# Shaping a minibinder for the molybdopterin synthase sulfur carrier subunit

The target is the molybdopterin synthase sulfur carrier subunit.

Target sequence: MKIEVALYATLSQYLPKGSQSHKATMECADGVTVGQVIDQLGIPKPQPTMVLINGLHAGEDTPLKEGDLLALFPPLAGGLPIVLPRRLNSL

Starting minibinder: DNFYFHGMEALEAIYLSIQELKKQVKENPNPENVRLERSLRAPKKDYDTIKEFSDFMIEMNKDEFDISIKIRVEGDILYLRITVRLR

The two are predicted to dock like this:
């Protein structure tokens, strides 16, 4: 089956060859899941925090269908002091 | 009951705001005559990704909703105004 994969920002480096900007068509086995597609694209852990099938948030166990648009956006650090404590030793 | 993201993940905040505004529009007693909005702030460094995500969300919802996301830059802060109504 065929899906469309849209990879944004820093994730665009993982697009299959011949992609247009953000998007590529991908041939997949029937019943492939989001997590399996992410693995096939070579995207390292931790995986993207914003995963969307046809504009709706989806989990990694969600099966994809013919013609689905899977969009992936990387995590953003919007409020650094709480999530990723700074461990810089200035000395 | 609080959907505040400690650490302020901007894309998740935008996504959840859109979903909540869509819900509030549909739940309004007169949904075809209501336009609802919400304001968010985000770091300027994330502008390109926020713009790409905003455009994606507008497109994905265009069959049912008219969504506008206006981004204003002041110093190191982005000010987003998200507006939702039925199309």
């Amino acid at each position: 089956m065929k899906i469309e994969v849209a990879l944004y920002a820093t994730l665009s480096q993982y697009l299959p060859k011949g992609s247009q900007s953000h998007k590529a068509t991908m041939e997949c086995a029937d019943g492939v899941t989001v997590g399996q597609v992410i693995d096939q694209l070579g995207i390292p852990k931790p995986q993207p925090t914003m995963v969307l099938i046809n504009g709706l948030h989806a989990g990694e166990d969600t099966p994809l269908k013919e013609g689905d648009l899977l969009a992936l956006f990387p995590p953003l650090a919007g409020g650094l002091p709480i999530v990723l404590p700074r461990r810089l030793n200035s000395l | 009951d609080n959907f505040y993201f400690h650490g302020m993940e901007a894309l998740e905040a935008i996504y959840l705001s859109i979903q909540e505004l869509k819900k509030q529009v549909k739940e309004n007693p007169n949904p075809e005559n209501v336009r609802l909005e919400r304001s968010l702030r985000a770091p300027k460094k994330d502008y390109d990704t926020i713009k790409e995500f905003s455009d994606f969300m507008i497109e994905m919802n265009k069959d049912e909703f008219d969504i506008s996301i206006k981004i204003r830059v002041e110093g190191d802060i982005l000010y987003l105004r998200i507006t939702v109504r039925l199309r």

However plausible they seem, all the structures and binding effects here are predicted, not measured.

## The helices against the target's strands

What does Y15K do in the binder's first helix? It ranks far worse than the starting design, which remains the baseline, the best design so far. Y15 lies against target L52, L56 and H57 and hydrogen-bonds to the H57 backbone. With lysine the binder cannot be placed reliably, perhaps because a flexible, charged chain is a poor substitute for a ring beside leucines.

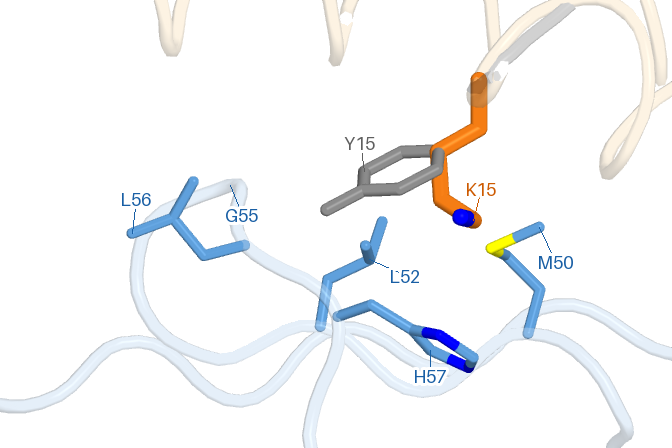
Y15K near target M50, L52, L56 and H57, with the old side chain gray, the new one orange and the target's residues blue. Dashes in these pictures mark polar contacts in a single prediction; the text goes by what most predictions agree on, which may be fewer bonds.

How do F53W and M57E fare in the second helix? This variant is expected to be a much weaker binder and is dropped. Binder F53 rests on target M50, L52 and F73, while binder M57 grazes target L52 and G55. No dependable complex emerges, but extra bulk or a new charge could each disturb this hydrophobic patch.

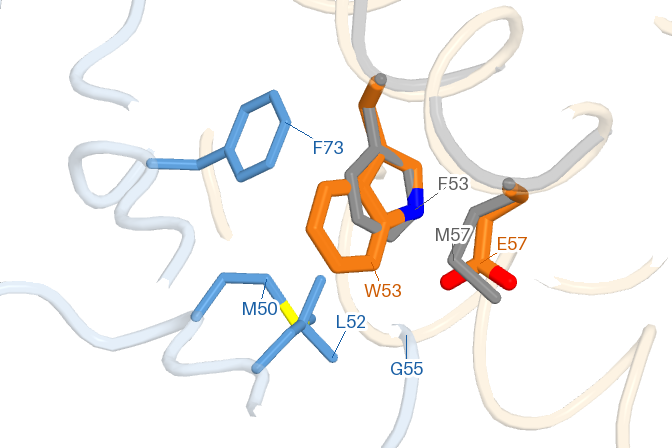
F53W and M57E beside target M50, L52, G55 and F73.

## Around the target's loops

What happens when E12K and E52Q in the helices join A42F and P43F in the first strand? The variant ranks better and becomes the baseline. Binder P43 has no lasting contact, whereas F43 lies on target G78 and G79, whose lack of side chains lets a ring approach the backbone. Q52 keeps glutamate's contact with target Y8 and its hydrogen bond to the A9 backbone. K12 only brushes target M50 and H57, where E12 sits against M50, and position 42 has no steady partner before or after. The binder also shifts, bringing its A10 and I50 onto target L76. No single mutation can take the credit.

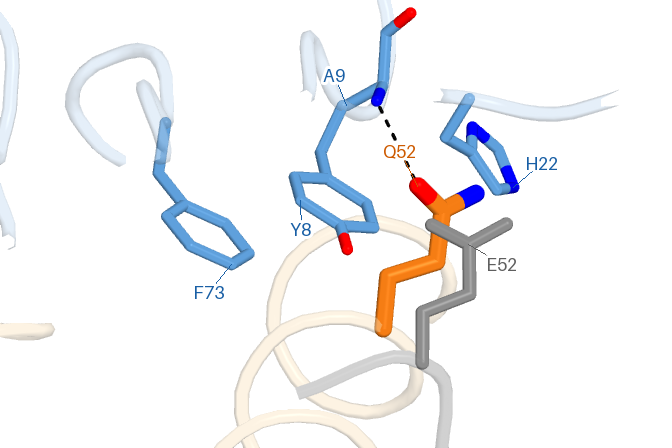
E52Q with target Y8, A9, H22 and F73.

What about F5L and K45E, both in binder loops? The result is expected to be a stronger binder, and both mutations are carried forward. In the baseline, F5 touches target G78 and G79, and K45 touches target A77. Neither replacement holds a steady contact, so the contacts do not explain the gain.

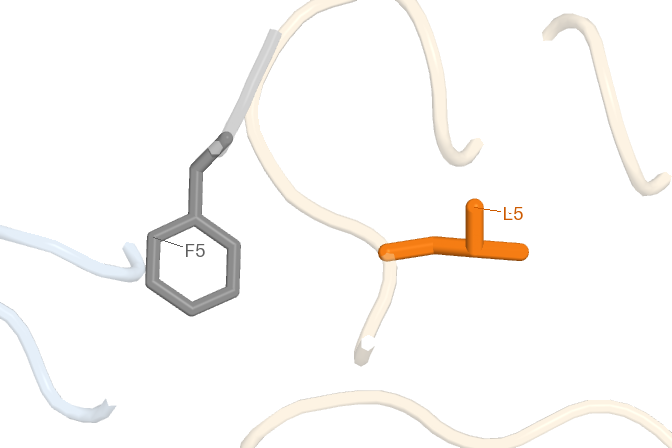
F5L, with no target residue near enough to draw.

## The second helix and its surroundings

Where does F3G in a loop lead when combined with Q52H, F53Y and F56W in the second helix? It ranks far worse, leaving the baseline in place. Binder F3 has no regular partner, but Q52 meets target Y8 and A9, F53 covers the hydrophobic patch, and F56 spans target Y8, L52, G55, L69, A71 and F73. The variant has no reliable placement. Larger or more polar rings may fit this surface badly.

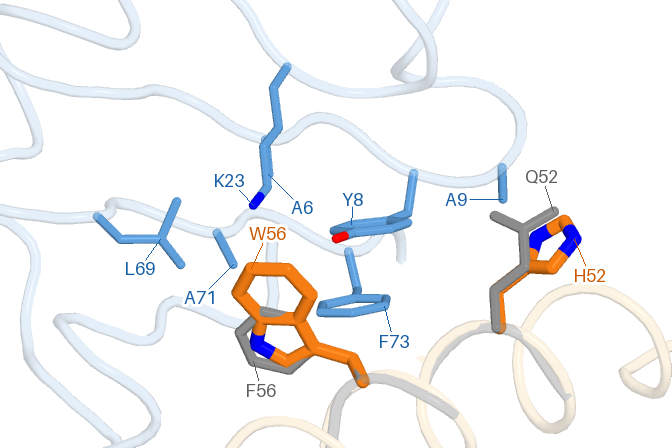
F56W and Q52H among target Y8, A9, L69, A71 and F73.

How does the binder respond to M8R in the first helix, E45K in a loop, and Q52E and F56Y in the second helix? It ranks about the same, and none is kept. As the binder shifts, Y56 adds a hydrogen bond to the target's G55 backbone but leaves L69, and K45 reaches target G78. R8 retains only P48 from methionine's contacts with target P48, T49 and M50. E52 keeps the bond to target A9 but loses Y8. Gains and losses may cancel.

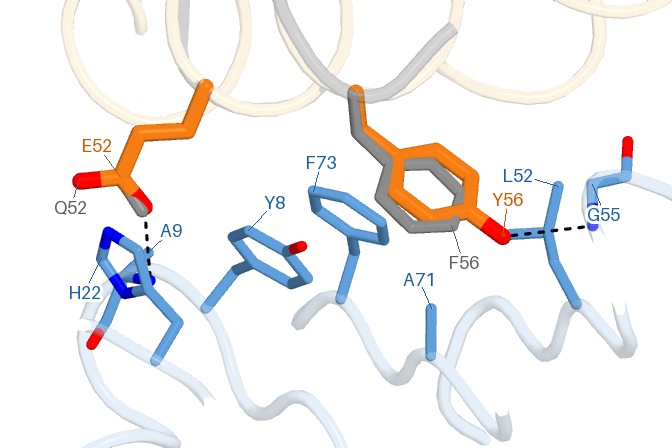
F56Y and Q52E with target Y8, A9, L52, G55 and F73.

## The first strand and the helices

Does S39D, in the binder's first strand, make a difference? The ranking is essentially unchanged, so serine stays. Neither side chain touches the target consistently. Binder M8 picks up target P75 elsewhere, with no evident benefit.

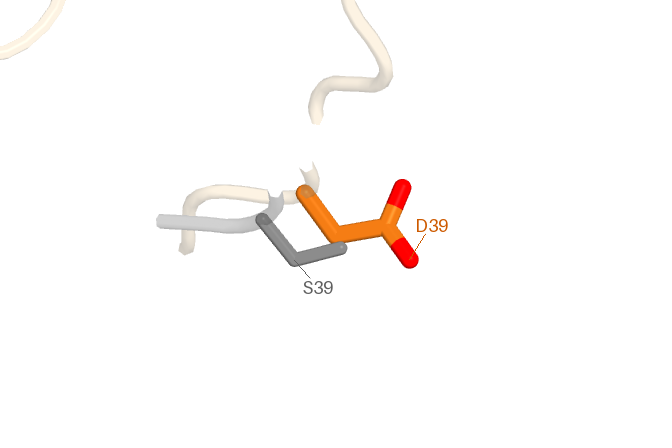
S39D, with no target residue within drawing distance.

What comes of M8K, at the start of the first helix? This variant is expected to be a stronger binder and is the new baseline. Lysine keeps methionine's contacts with target P48 and T49 and gives up target M50. Its carbon chain may rest on that loop while its charged tip stays in water, though the contacts alone do not account for the improvement.

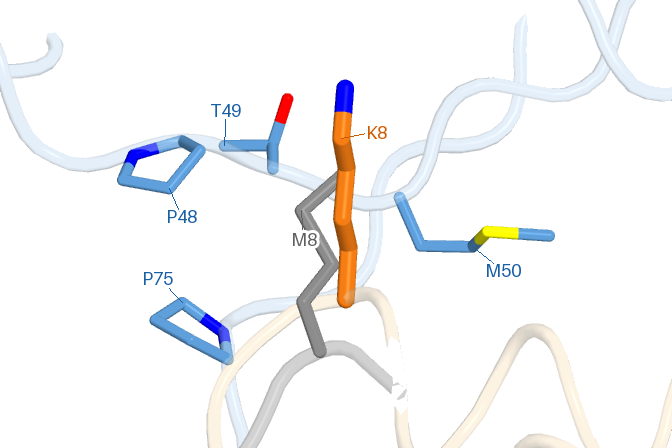
M8K next to target P48, T49, M50 and P75.

How do F43N in the strand and F53M in the second helix compare with this baseline? Together they rank worse and are set aside. N43 keeps target G78 but loses G79, and M53 keeps target L52 and F73 but loses M50. The binder moves, setting its Y4, K12 and A13 against target P81, H57 and L84, respectively. These additions apparently cannot replace the coverage of the rings.

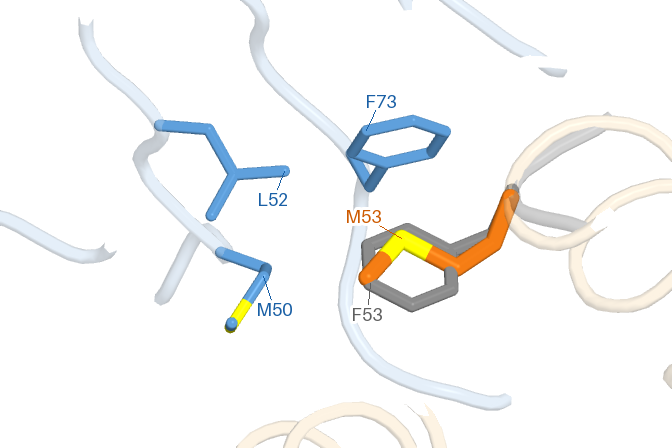
F53M against target M50, L52 and F73.

What if F53M comes with A10L in the first helix, F43Y in the strand and D46L in a loop? The variant ranks far worse and is discarded, with no trustworthy complex to inspect. In the baseline, binder A10 and D46 both touch target L76, and D46 hydrogen-bonds to the backbone of target A77 and G78. A leucine side chain cannot make those bonds, and at position 10 it may crowd L76. Changing the rings that cover the glycines and the hydrophobic patch could add to the cost.

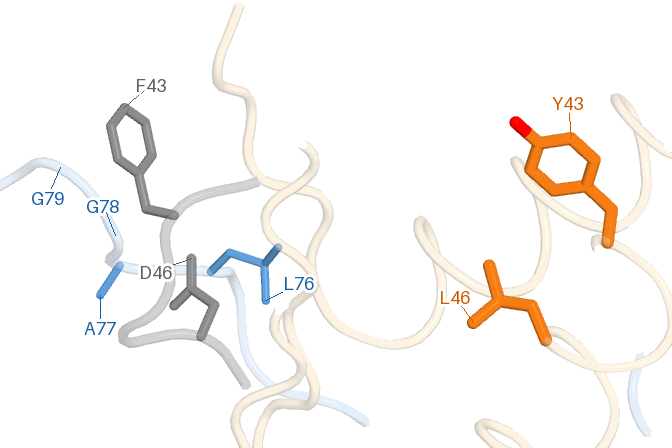
F43Y and D46L along target L76, A77, G78 and G79.

What is the effect of K8R, D46N, F53N and M60L, spread over both helices and a loop? This is expected to be a far weaker binder, so the baseline holds. Binder K8 and D46 normally meet the target's loops, and binder M60 lies on target N54, G55 and L69. The new contacts are too uncertain to read. Putting a small, polar asparagine where F53 covers hydrophobic side chains is one likely problem.

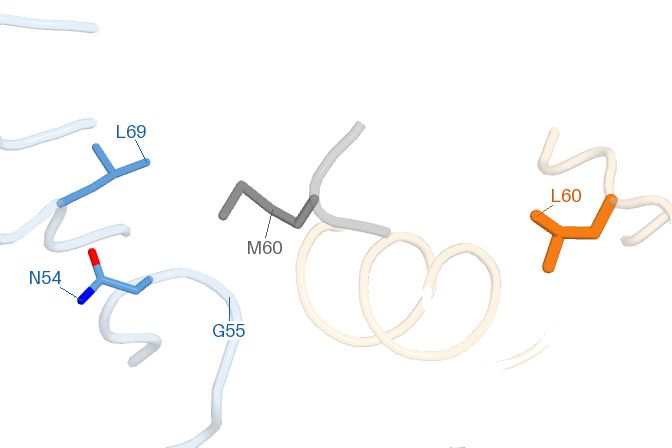
M60L near target N54, G55 and L69.

How do K8I, K12M and Y15M in the first helix work with T49L in the second? They rank far worse and are not adopted. Some contacts grow: I8 adds target M50 and P75, M12 settles onto target M50 and H57, which lysine only skims, and L49 adds target F73. However, M15 loses tyrosine's contacts with target L52 and L56 and its bond to the H57 backbone. In the shifted complex, binder F53 also leaves target L52. Added hydrophobic contact seems not to repay these losses.

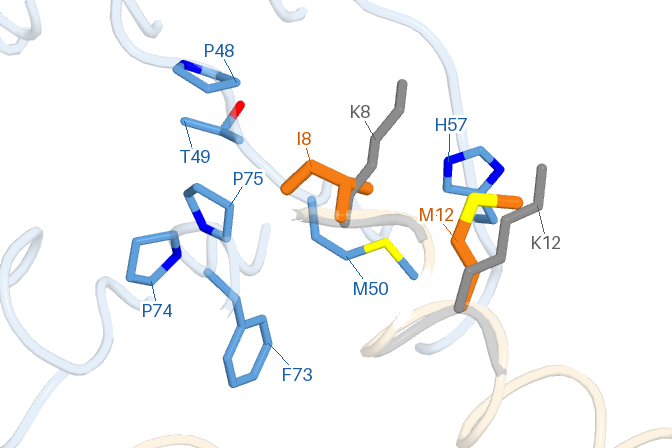
K8I and K12M with target P48, T49, M50, H57 and P75.

What follows from K8D, Q52L and F53Y in the helices, plus F42G in the strand? A much weaker binder is expected, and the baseline stands. Binder F42 touches target L76 in the current baseline, and glycine removes that ring. L52 has no side-chain group to bond with target A9, D8 reverses the charge beside target P48, and Y53 brings a hydroxyl to the hydrophobic patch. Any of these could contribute, and the modelled arrangement is unreliable.

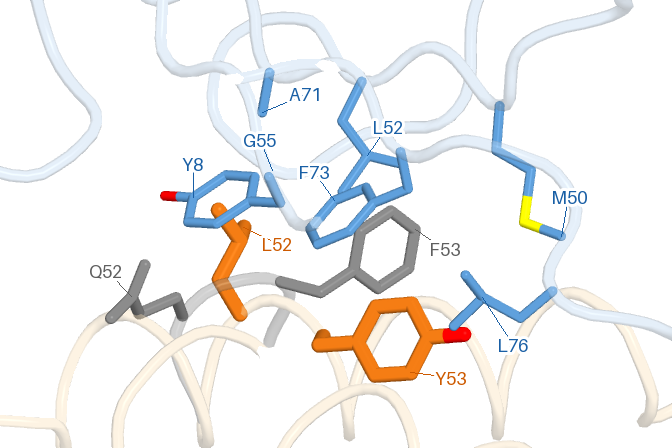
Q52L and F53Y among target Y8, M50, L52 and F73.

What does Y15H do by itself? It ranks worse, so tyrosine is retained. Histidine still touches target M50, L56 and H57, but it loses L52 and bonds to the backbone of G55 instead of H57. As the binder shifts, its K12 gains target H57, while its G7 loses a backbone-to-backbone hydrogen bond with target L76. The penalty is milder than with lysine, suggesting that a smaller ring does part of tyrosine's job.

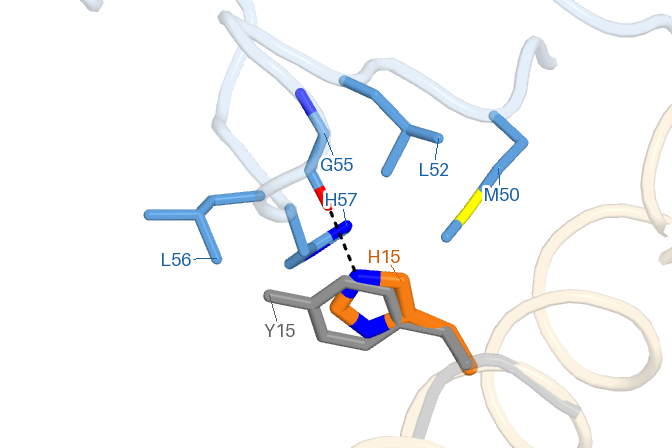
Y15H beside target M50, L52, G55, L56 and H57.

## The target's L76 to G79 stretch

How does E45F play out in the loop before the second helix? It is expected to be a weaker binder and is left behind. E45 lightly touches target G78 and G79, whereas phenylalanine finds no steady partner. The binder moves and loses the G7 bond and F42 contact with target L76, along with the F43 contact with target G78. A marginal residue can apparently influence how its neighbours sit.

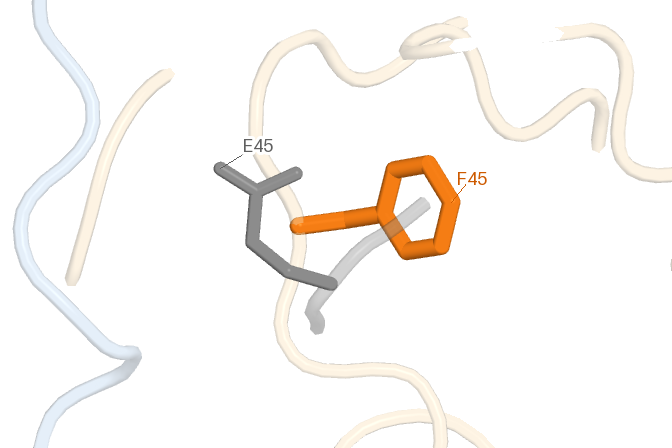
E45F, with no target residue close enough to show.

What about H6W and E45L in the loops, with F53V and F56I in the second helix? This combination ranks far worse and is rejected. Binder H6 only skims target L76 and G78, and E45 is similarly peripheral, but F53 and F56 cover the target's strands. No convincing complex is predicted. Valine and isoleucine are hydrophobic too, yet they are smaller and less suited to helices, which may matter here.

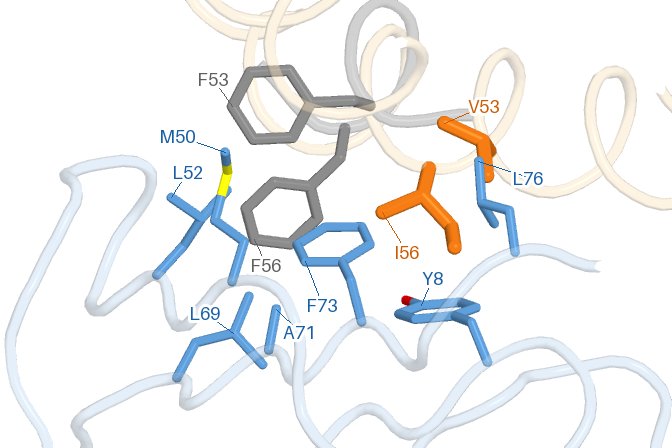
F56I and F53V with target Y8, M50, L52, L69, A71 and F73.

Where do F43H in the strand and M57F in the second helix leave the design? It ranks worse, and neither is kept. H43 holds target G78 but not G79. F57 presses on target L52, which methionine only grazes, while binder F53 loses that leucine and binder M60 loses target G55. New contacts from binder Y4 to target L80 and from binder E45 to target A77 and the G78 backbone appear not to compensate.

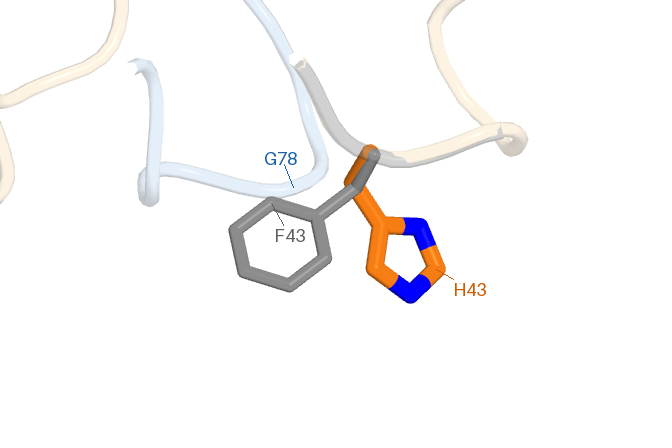
F43H next to target G78.

What happens with F43P, which restores the starting residue? The variant is expected to be a weaker binder, so phenylalanine stays. Proline gives up the contacts with target G78 and G79, and the binder shifts. This lone mutation supports a role for F43, although proline's constraint on the strand may matter alongside the missing ring.

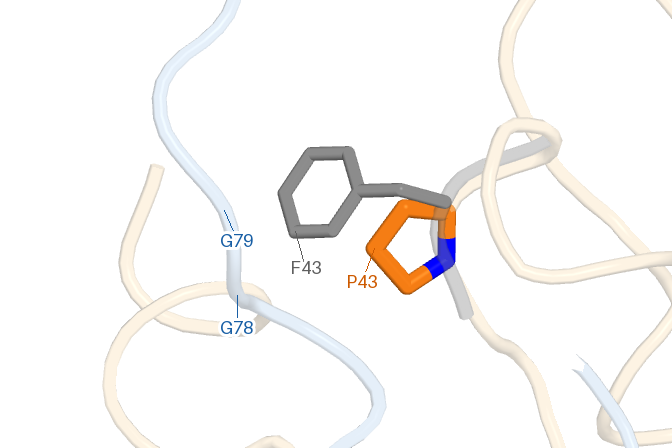
F43P beside target G78 and G79.

## The whole interface

The best design overall carries F5L, M8K, E12K, A42F, P43F, K45E and E52Q. It ranks far better than the start, and its interface is predicted with confidence.

Final sequence: DNFYLHGKEALKAIYLSIQELKKQVKENPNPENVRLERSLRFFKEDYDTIKQFSDFMIEMNKDEFDISIKIRVEGDILYLRITVRLR

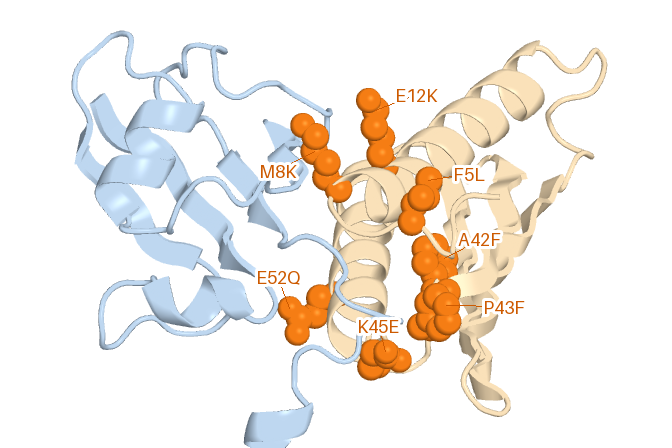
The final complex, with the target pale blue, the binder pale orange and side chains that differ from the start as orange spheres.

The predictions favor aromatic cover over the target's strands, around M50, L52 and F73. Binder position 15 does best with tyrosine, which combines a broad ring with a hydrogen bond to the target's H57 backbone. Binder F53 and F56 cover the same face, flanked by L11 and M60. Every variant that replaces F53 ranks worse, though always with other mutations present, while tyrosine at 56 appears tolerable in one combination.

Along the target's loops, the favored design surrounds target L76 with binder A10, L11, F42, T49 and I50, and lays binder F43 over target G78 and G79. It also supplies partners for the target's backbone: binder G7 for L76, binder D46 for A77 and G78, and binder Q52 for A9. At the edges, lysine is preferred to methionine at binder position 8, and glutamate to phenylalanine at 45.

The predictions argue against shrinking the binder's rings at 15, 43 and 53, against a charge at 15 and, more tentatively, against replacing D46. They give no reason to add hydrophobic bulk at the edges at the expense of the central rings and the hydrogen bonds to the target's backbone.